Client: The target is a bacterial BrnT family toxin: MDLQFEWDDAKAAANVRKHGVSFEEAITVFGDPNAITIFDVEHSETEDRFIDIGLSAGGRVLVVVYTERGPRIRIISCRRATSAERRQYEQGVQATGY

The starting minibinder is: DIIDEVIKGGKIDYRKTHDFVESTDIKDEEGREKIREVYVEAMKNARSPWEFLRLYKMVNLLLPKEAEEVREKGLKLKLAQ

In silico complex, binder last:
Amino acid sequence: MDLQFEWDDAKAAANVRKHGVSFEEAITVFGDPNAITIFDVEHSETEDRFIDIGLSAGGRVLVVVYTERGPRIRIISCRRATSAERRQYEQGVQATGY
Amino acid sequence: DIIDEVIKGGKIDYRKTHDFVESTDIKDEEGREKIREVYVEAMKNARSPWEFLRLYKMVNLLLPKEAEEVREKGLKLKLAQ
């Protein structure tokens, strides 16, 4: 699966200042097969936005907000998961099969 | 028919699907079955491996005990086309 990523460089820099997370780290969440994907209904009025909660290559659980532009994924923002979001992610990793 | 409302031309409408799921009692077997049917059909018509995986991740959040069955059925129907 070949994913192509894009973002606004100014927003990426602002995200590092505000949240301490680079978009370069954020895109590594897409390599986590255990990531949770949620439709971002509150911010999907003009285009579909999604939220992934997953483990980054840096070893931390991130919340990544993005939209899809054809074959490209546009990163909008990212931050560290809260304790509640981390627990939600961890429950998914530990879910039993059926 | 819920599938006709949330999937048009093989393309899932994520907002309408979200609204349908929110209005559905997920503890009700009939409601869960309709959710499964929507995601099976969406996966059958997924336009890329990435979209298929996204649909799987979304249904896994909603129905974690049933998600693998949904994925297998959707994939089987997709490959049969």

Consultant: All the structures and outcomes here are computed, with each predicted complex assessed at its interface, and none is measured.

Client: What does E68Y do to the binder?

Consultant: The binder's E68, in helix 5, has no steady contact with the target. With tyrosine there, computed binding goes down sharply, and the complex has no reliable pose. The contacts don't explain why.

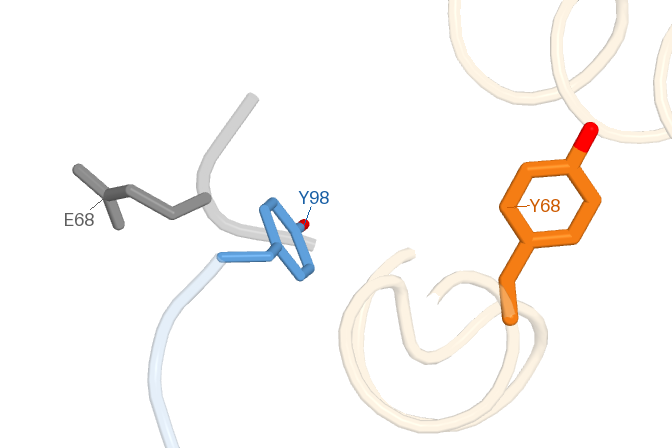
E68Y is overlaid on the earlier design's pose near target Y98, with the old side chain gray, the new one orange and the target blue. Here and below, any dashes link polar atoms that lie close in one sampled model; the text follows the consensus of the predictions, so the two can differ.

Client: And next door, A67E?

Consultant: A67 also lacks a lasting target contact. The variant ranks lower, and its placement is uncertain. A larger, charged side chain might disturb helix 5, but that is a guess.

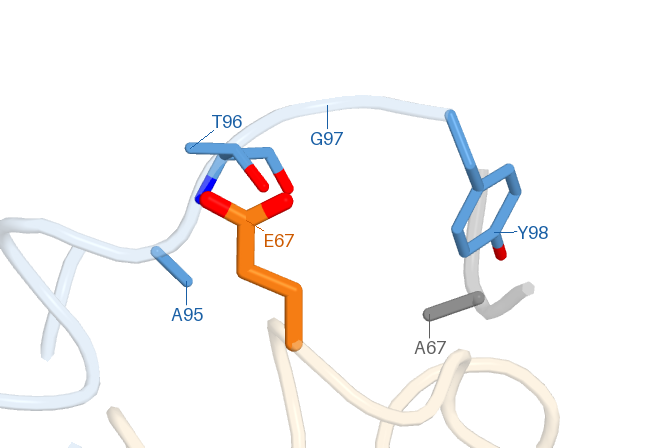
A67E is overlaid on the earlier design's pose, with target A95, T96, G97 and Y98.

Client: What about R54I, in helix 4?

Consultant: R54 lies against target T37 and F50 and forms a salt bridge with the target's E68. Isoleucine comes out far behind in the prediction, with no dependable binding arrangement. It is hydrophobic, but probably lacks the reach and charge this site calls for.

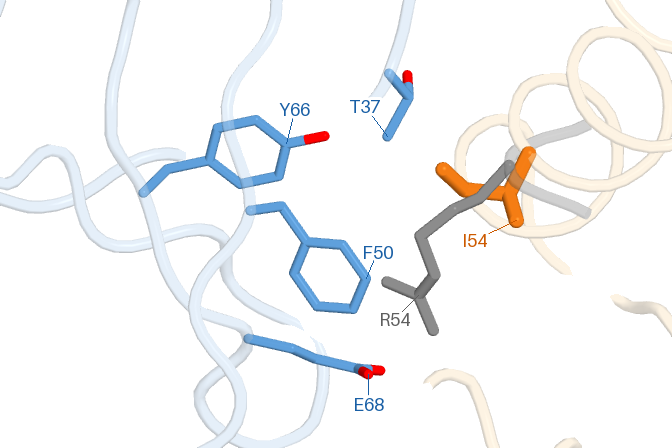
R54I is shown with target T37, F50, Y66 and E68.

Client: How does H18W fare?

Consultant: H18, in helix 2, touches target F39 and V41. Computed binding stays about level, so the starting design remains the reference. Tryptophan keeps F39 and trades V41 for I38. Elsewhere, binder K57 meets target A35 and I36 and makes a backbone hydrogen bond with T37, while binder K65 leaves target Y98. The bigger ring seems to fit without adding anything overall.

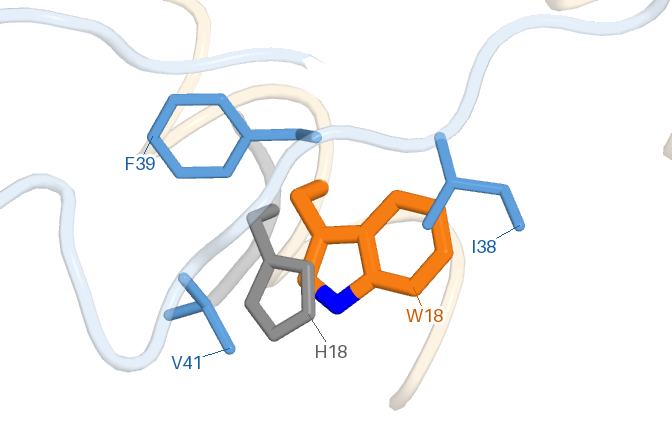
H18W is shown with target I38, F39 and V41.

Client: R54N puts a polar residue where arginine meets target T37, F50 and E68. What happens?

Consultant: The predicted effect is strongly negative, and no trustworthy pose emerges. Asparagine can hydrogen-bond, but it is short and neutral, so polarity alone apparently cannot replace arginine.

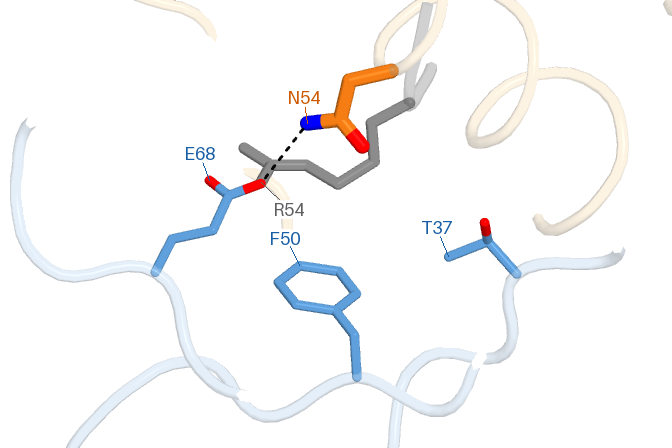
R54N is shown with target T37, F50 and E68.

Client: And M58H?

Consultant: M58, a turn further along helix 4, rests on target T37. This variant ranks much lower and cannot be placed with confidence. A rigid, polar ring may sit poorly where flexible, nonpolar methionine adapts to the target's strand.

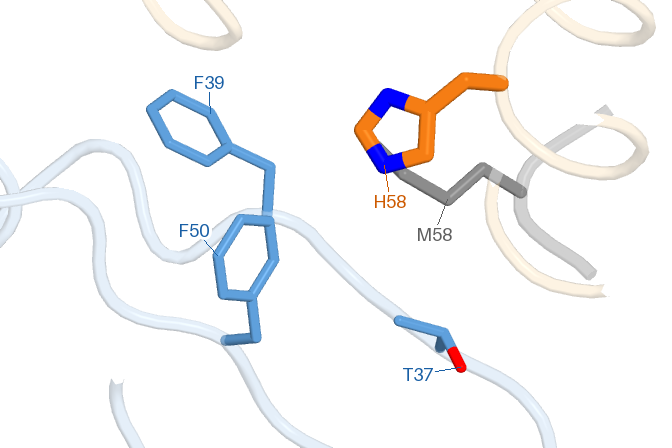
M58H is shown with target T37, F39 and F50.

Client: What does K65P do?

Consultant: K65, in helix 5, leans on Y98, the target's last residue. Computed binding drops steeply, leaving the pose unresolved. Proline restricts the backbone, which may matter more than the Y98 contact, since H18W loses that contact at no overall cost.

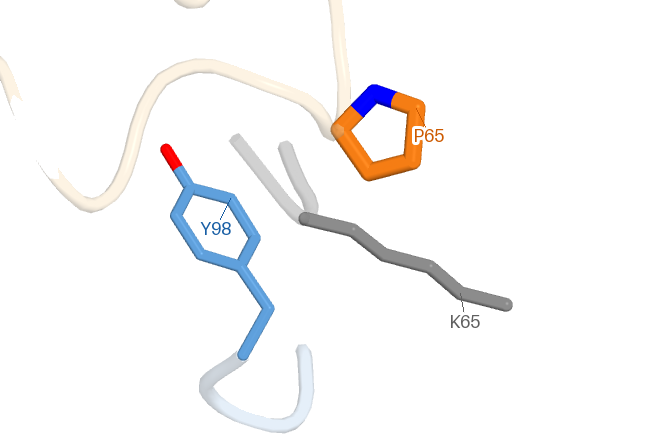
K65P is overlaid on the earlier design's pose, with target Y98.

Client: How about E66I?

Consultant: The binder's E66 has no consistent partner on the target. Isoleucine comes out behind in the prediction, without a reliable pose. The contacts offer no reason, though a β-branched residue is generally less comfortable in a helix.

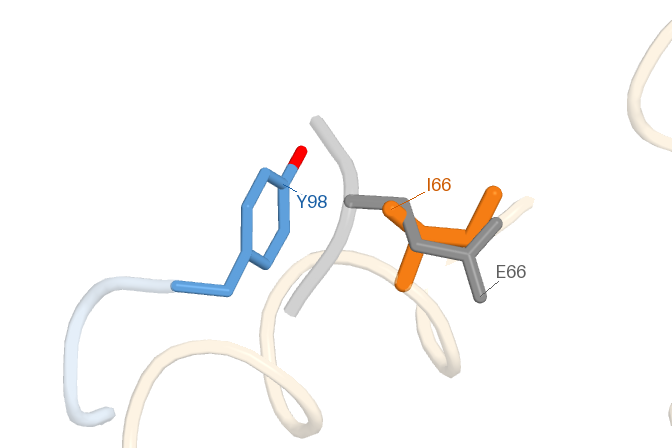
E66I is overlaid on the earlier design's pose, with target Y98.

Client: Then E68L, back at the binder glutamate with no steady target contact?

Consultant: It ranks far lower, and its docking is uncertain. Leucine suits helices, yet fares much like tyrosine. Perhaps this glutamate supports the binder's own structure or charge balance.

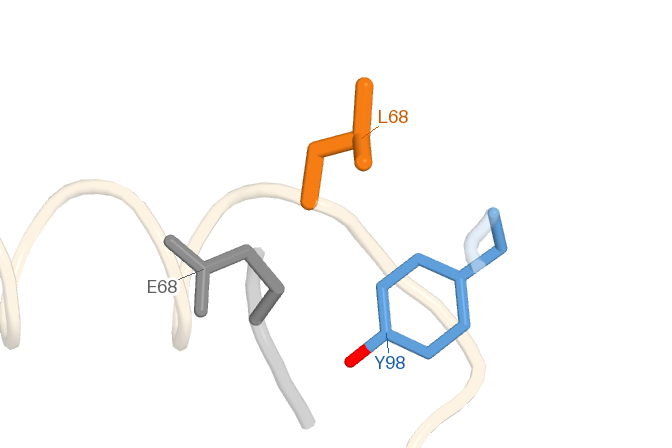
E68L is overlaid on the earlier design's pose, with target Y98.

Client: What happens with L61F?

Consultant: L61, in helix 4, sits against target I36. Computed binding goes up, and this variant becomes the reference. Phenylalanine touches both I36 and I38, so its broad ring probably covers this hydrophobic stretch of strand more fully. Binder K57 also engages target A35, I36 and T37, and K65 leaves Y98, but the same shifts accompany H18W without a gain.

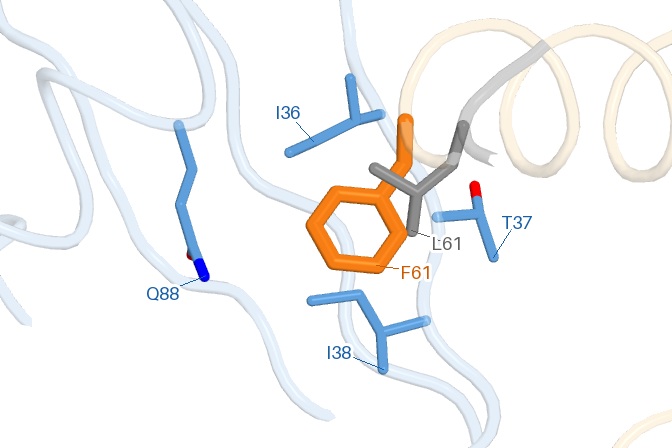
L61F is shown with target I36, T37, I38 and Q88.

Client: And P49E on top of that?

Consultant: P49, early in helix 4, has no steady hold on the target. The predicted effect is positive, so the reference now carries P49E+L61F. Glutamate reaches target M1. That added packing may help, as might a negative charge near a helix's amino end.

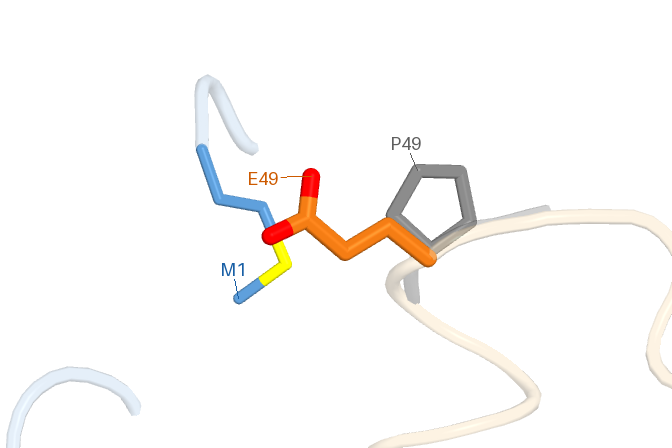
P49E is shown with target M1.

Client: What about M58E, at the methionine resting on target T37?

Consultant: It comes out behind the reference in the prediction. Glutamate still touches T37, so the contacts alone don't account for the drop. Taken with histidine, it suggests that this position prefers a nonpolar side chain.

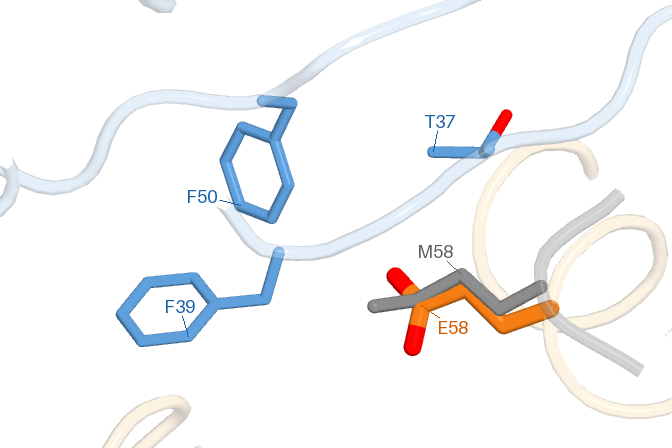
M58E is shown with target T37, F39 and F50.

Client: How does L53Q do?

Consultant: L53, also in helix 4, nestles against target M1. With glutamine, computed binding goes down a long way and no convincing pose remains. The polar amide probably weakens hydrophobic packing, whether against that methionine or within the binder.

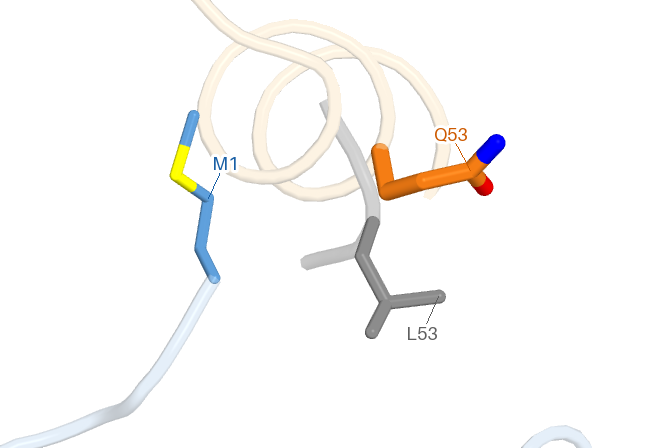
L53Q is shown with target M1.

Client: And K57R?

Consultant: K57 lies along target A35, I36 and T37, shares a backbone hydrogen bond with T37 and forms a salt bridge with D52. The variant ranks higher and becomes the reference. Arginine keeps all of that, touches F30 and hydrogen-bonds to the backbone of target V29, F30 and D32. Binder N60 also gains a hydrogen bond to the backbone of target A35. Arginine's forked tip suits backbone carbonyls, which may contribute, though the contacts don't establish the cause.

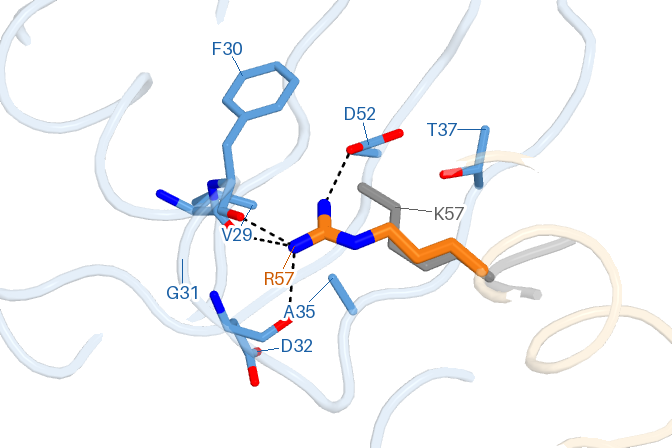
K57R is shown with target V29, F30, G31, D32, A35, T37 and D52.

Client: What does N60R do?

Consultant: Besides that bond to A35, N60 in helix 4 touches target I36. Arginine comes out ahead in the prediction, making the reference P49E+K57R+N60R+L61F. It gives up I36, but lies against N34 and hydrogen-bonds to the backbone of both N34 and A35. The longer side chain plausibly grips this target loop better. Elsewhere, binder L53 regains contact with target M1, and binder K65 loses a contact with target A95.

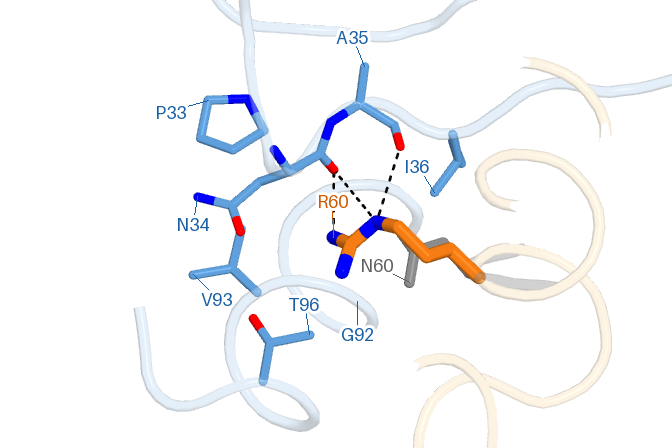
N60R is shown with target P33, N34, A35, I36, G92, V93 and T96.

Client: What if position 57 goes back, with R57K?

Consultant: In this reference, R57 bonds to the backbone of target F30 and D32, touches F30, and holds A35, I36, T37 and D52. The predicted effect is roughly neutral, so R57 stays. Lysine loses F30 and D32 but keeps the rest, including the salt bridge. Arginine's extra bonds thus appear dispensable with R60 present, which cautions against crediting them for the earlier gain.

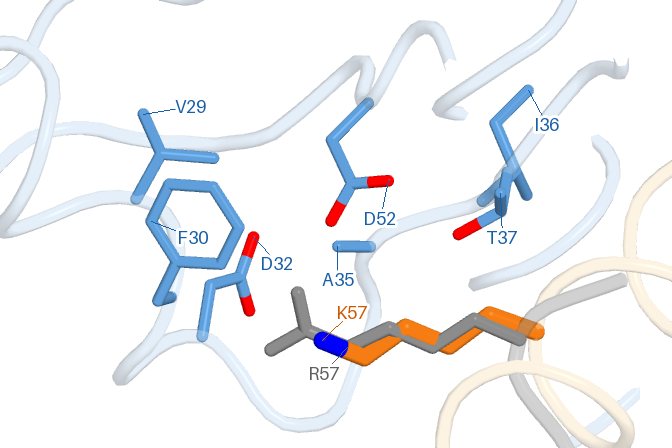
R57K is shown with target V29, F30, D32, A35, I36, T37 and D52.

Client: And R60P, replacing the arginine that holds target N34 and A35?

Consultant: Computed binding goes down. Proline touches only I36 and cannot donate hydrogen bonds to the loop. Binder M58 also loses target F50, and binder F61 loses I36, suggesting that proline distorts this part of helix 4.

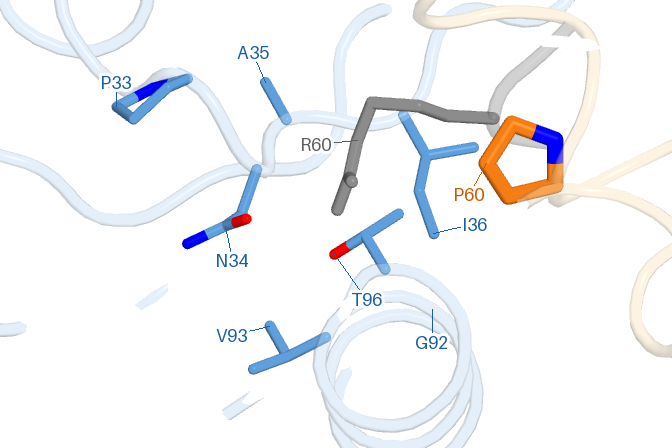
R60P is shown with target P33, N34, A35, I36, G92, V93 and T96.

Client: What about R54G, at the arginine contacting target T37, F50 and E68?

Consultant: It ranks far lower, with no credible pose. Glycine has no side chain for packing or a salt bridge, and can loosen a helix. Alongside isoleucine and asparagine, this points to a need for both length and positive charge.

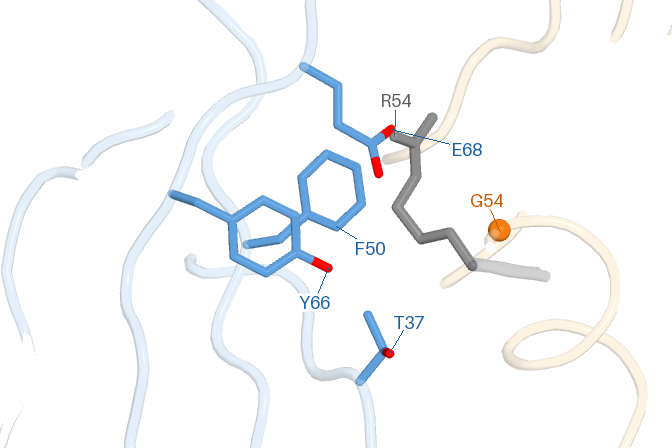
R54G is shown with target T37, F50, Y66 and E68.

Client: Which design is best overall?

Consultant: P49E+K57R+N60R+L61F comes out far ahead of the start in the prediction, with a confidently modelled interface. Its sequence is: DIIDEVIKGGKIDYRKTHDFVESTDIKDEEGREKIREVYVEAMKNARSEWEFLRLYRMVRFLLPKEAEEVREKGLKLKLAQ

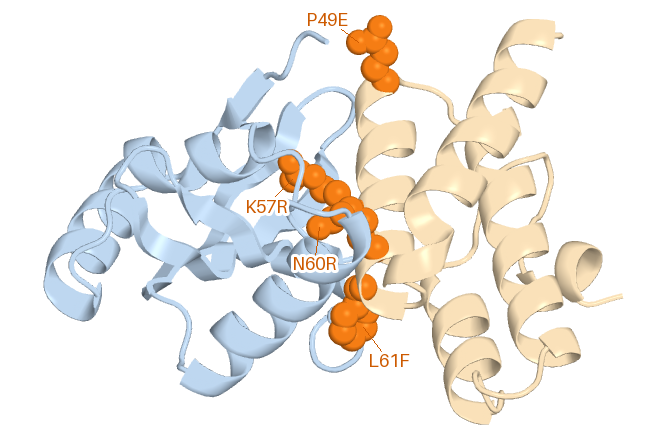
The whole final complex shows the target in pale blue and the binder in pale orange, with side chains that differ from the start as orange spheres.

Client: So what does this target want from a binder?

Consultant: The predictions favor a helix running along the target's I36 to I38 strand, with long, basic side chains at specific sites. Binder R54 pairs with target E68 while lying on T37 and F50. Position 57 pairs with target D52, and either arginine or lysine serves once R60 holds the N34 and A35 backbone.

Around these, they favor hydrophobic packing: binder F61 on target I36, I38 and Q88, M58 on T37 and F50, and L53 on M1, which binder E49 also reaches. From helix 2, position 18 covers target F39 with either histidine or tryptophan. Binder Y14 and R15 also meet F39, and binder W50 sits among target L3, F30, Y66 and I73, but no substitution tests these three.

The predictions argue against shortening or neutralizing R54, putting polar residues at 53 or 58, and placing proline at 60 or 65. They also favor leaving binder positions 66 to 68 alone, since every substitution tried there ranks lower even though the original residues make no steady contact with the target.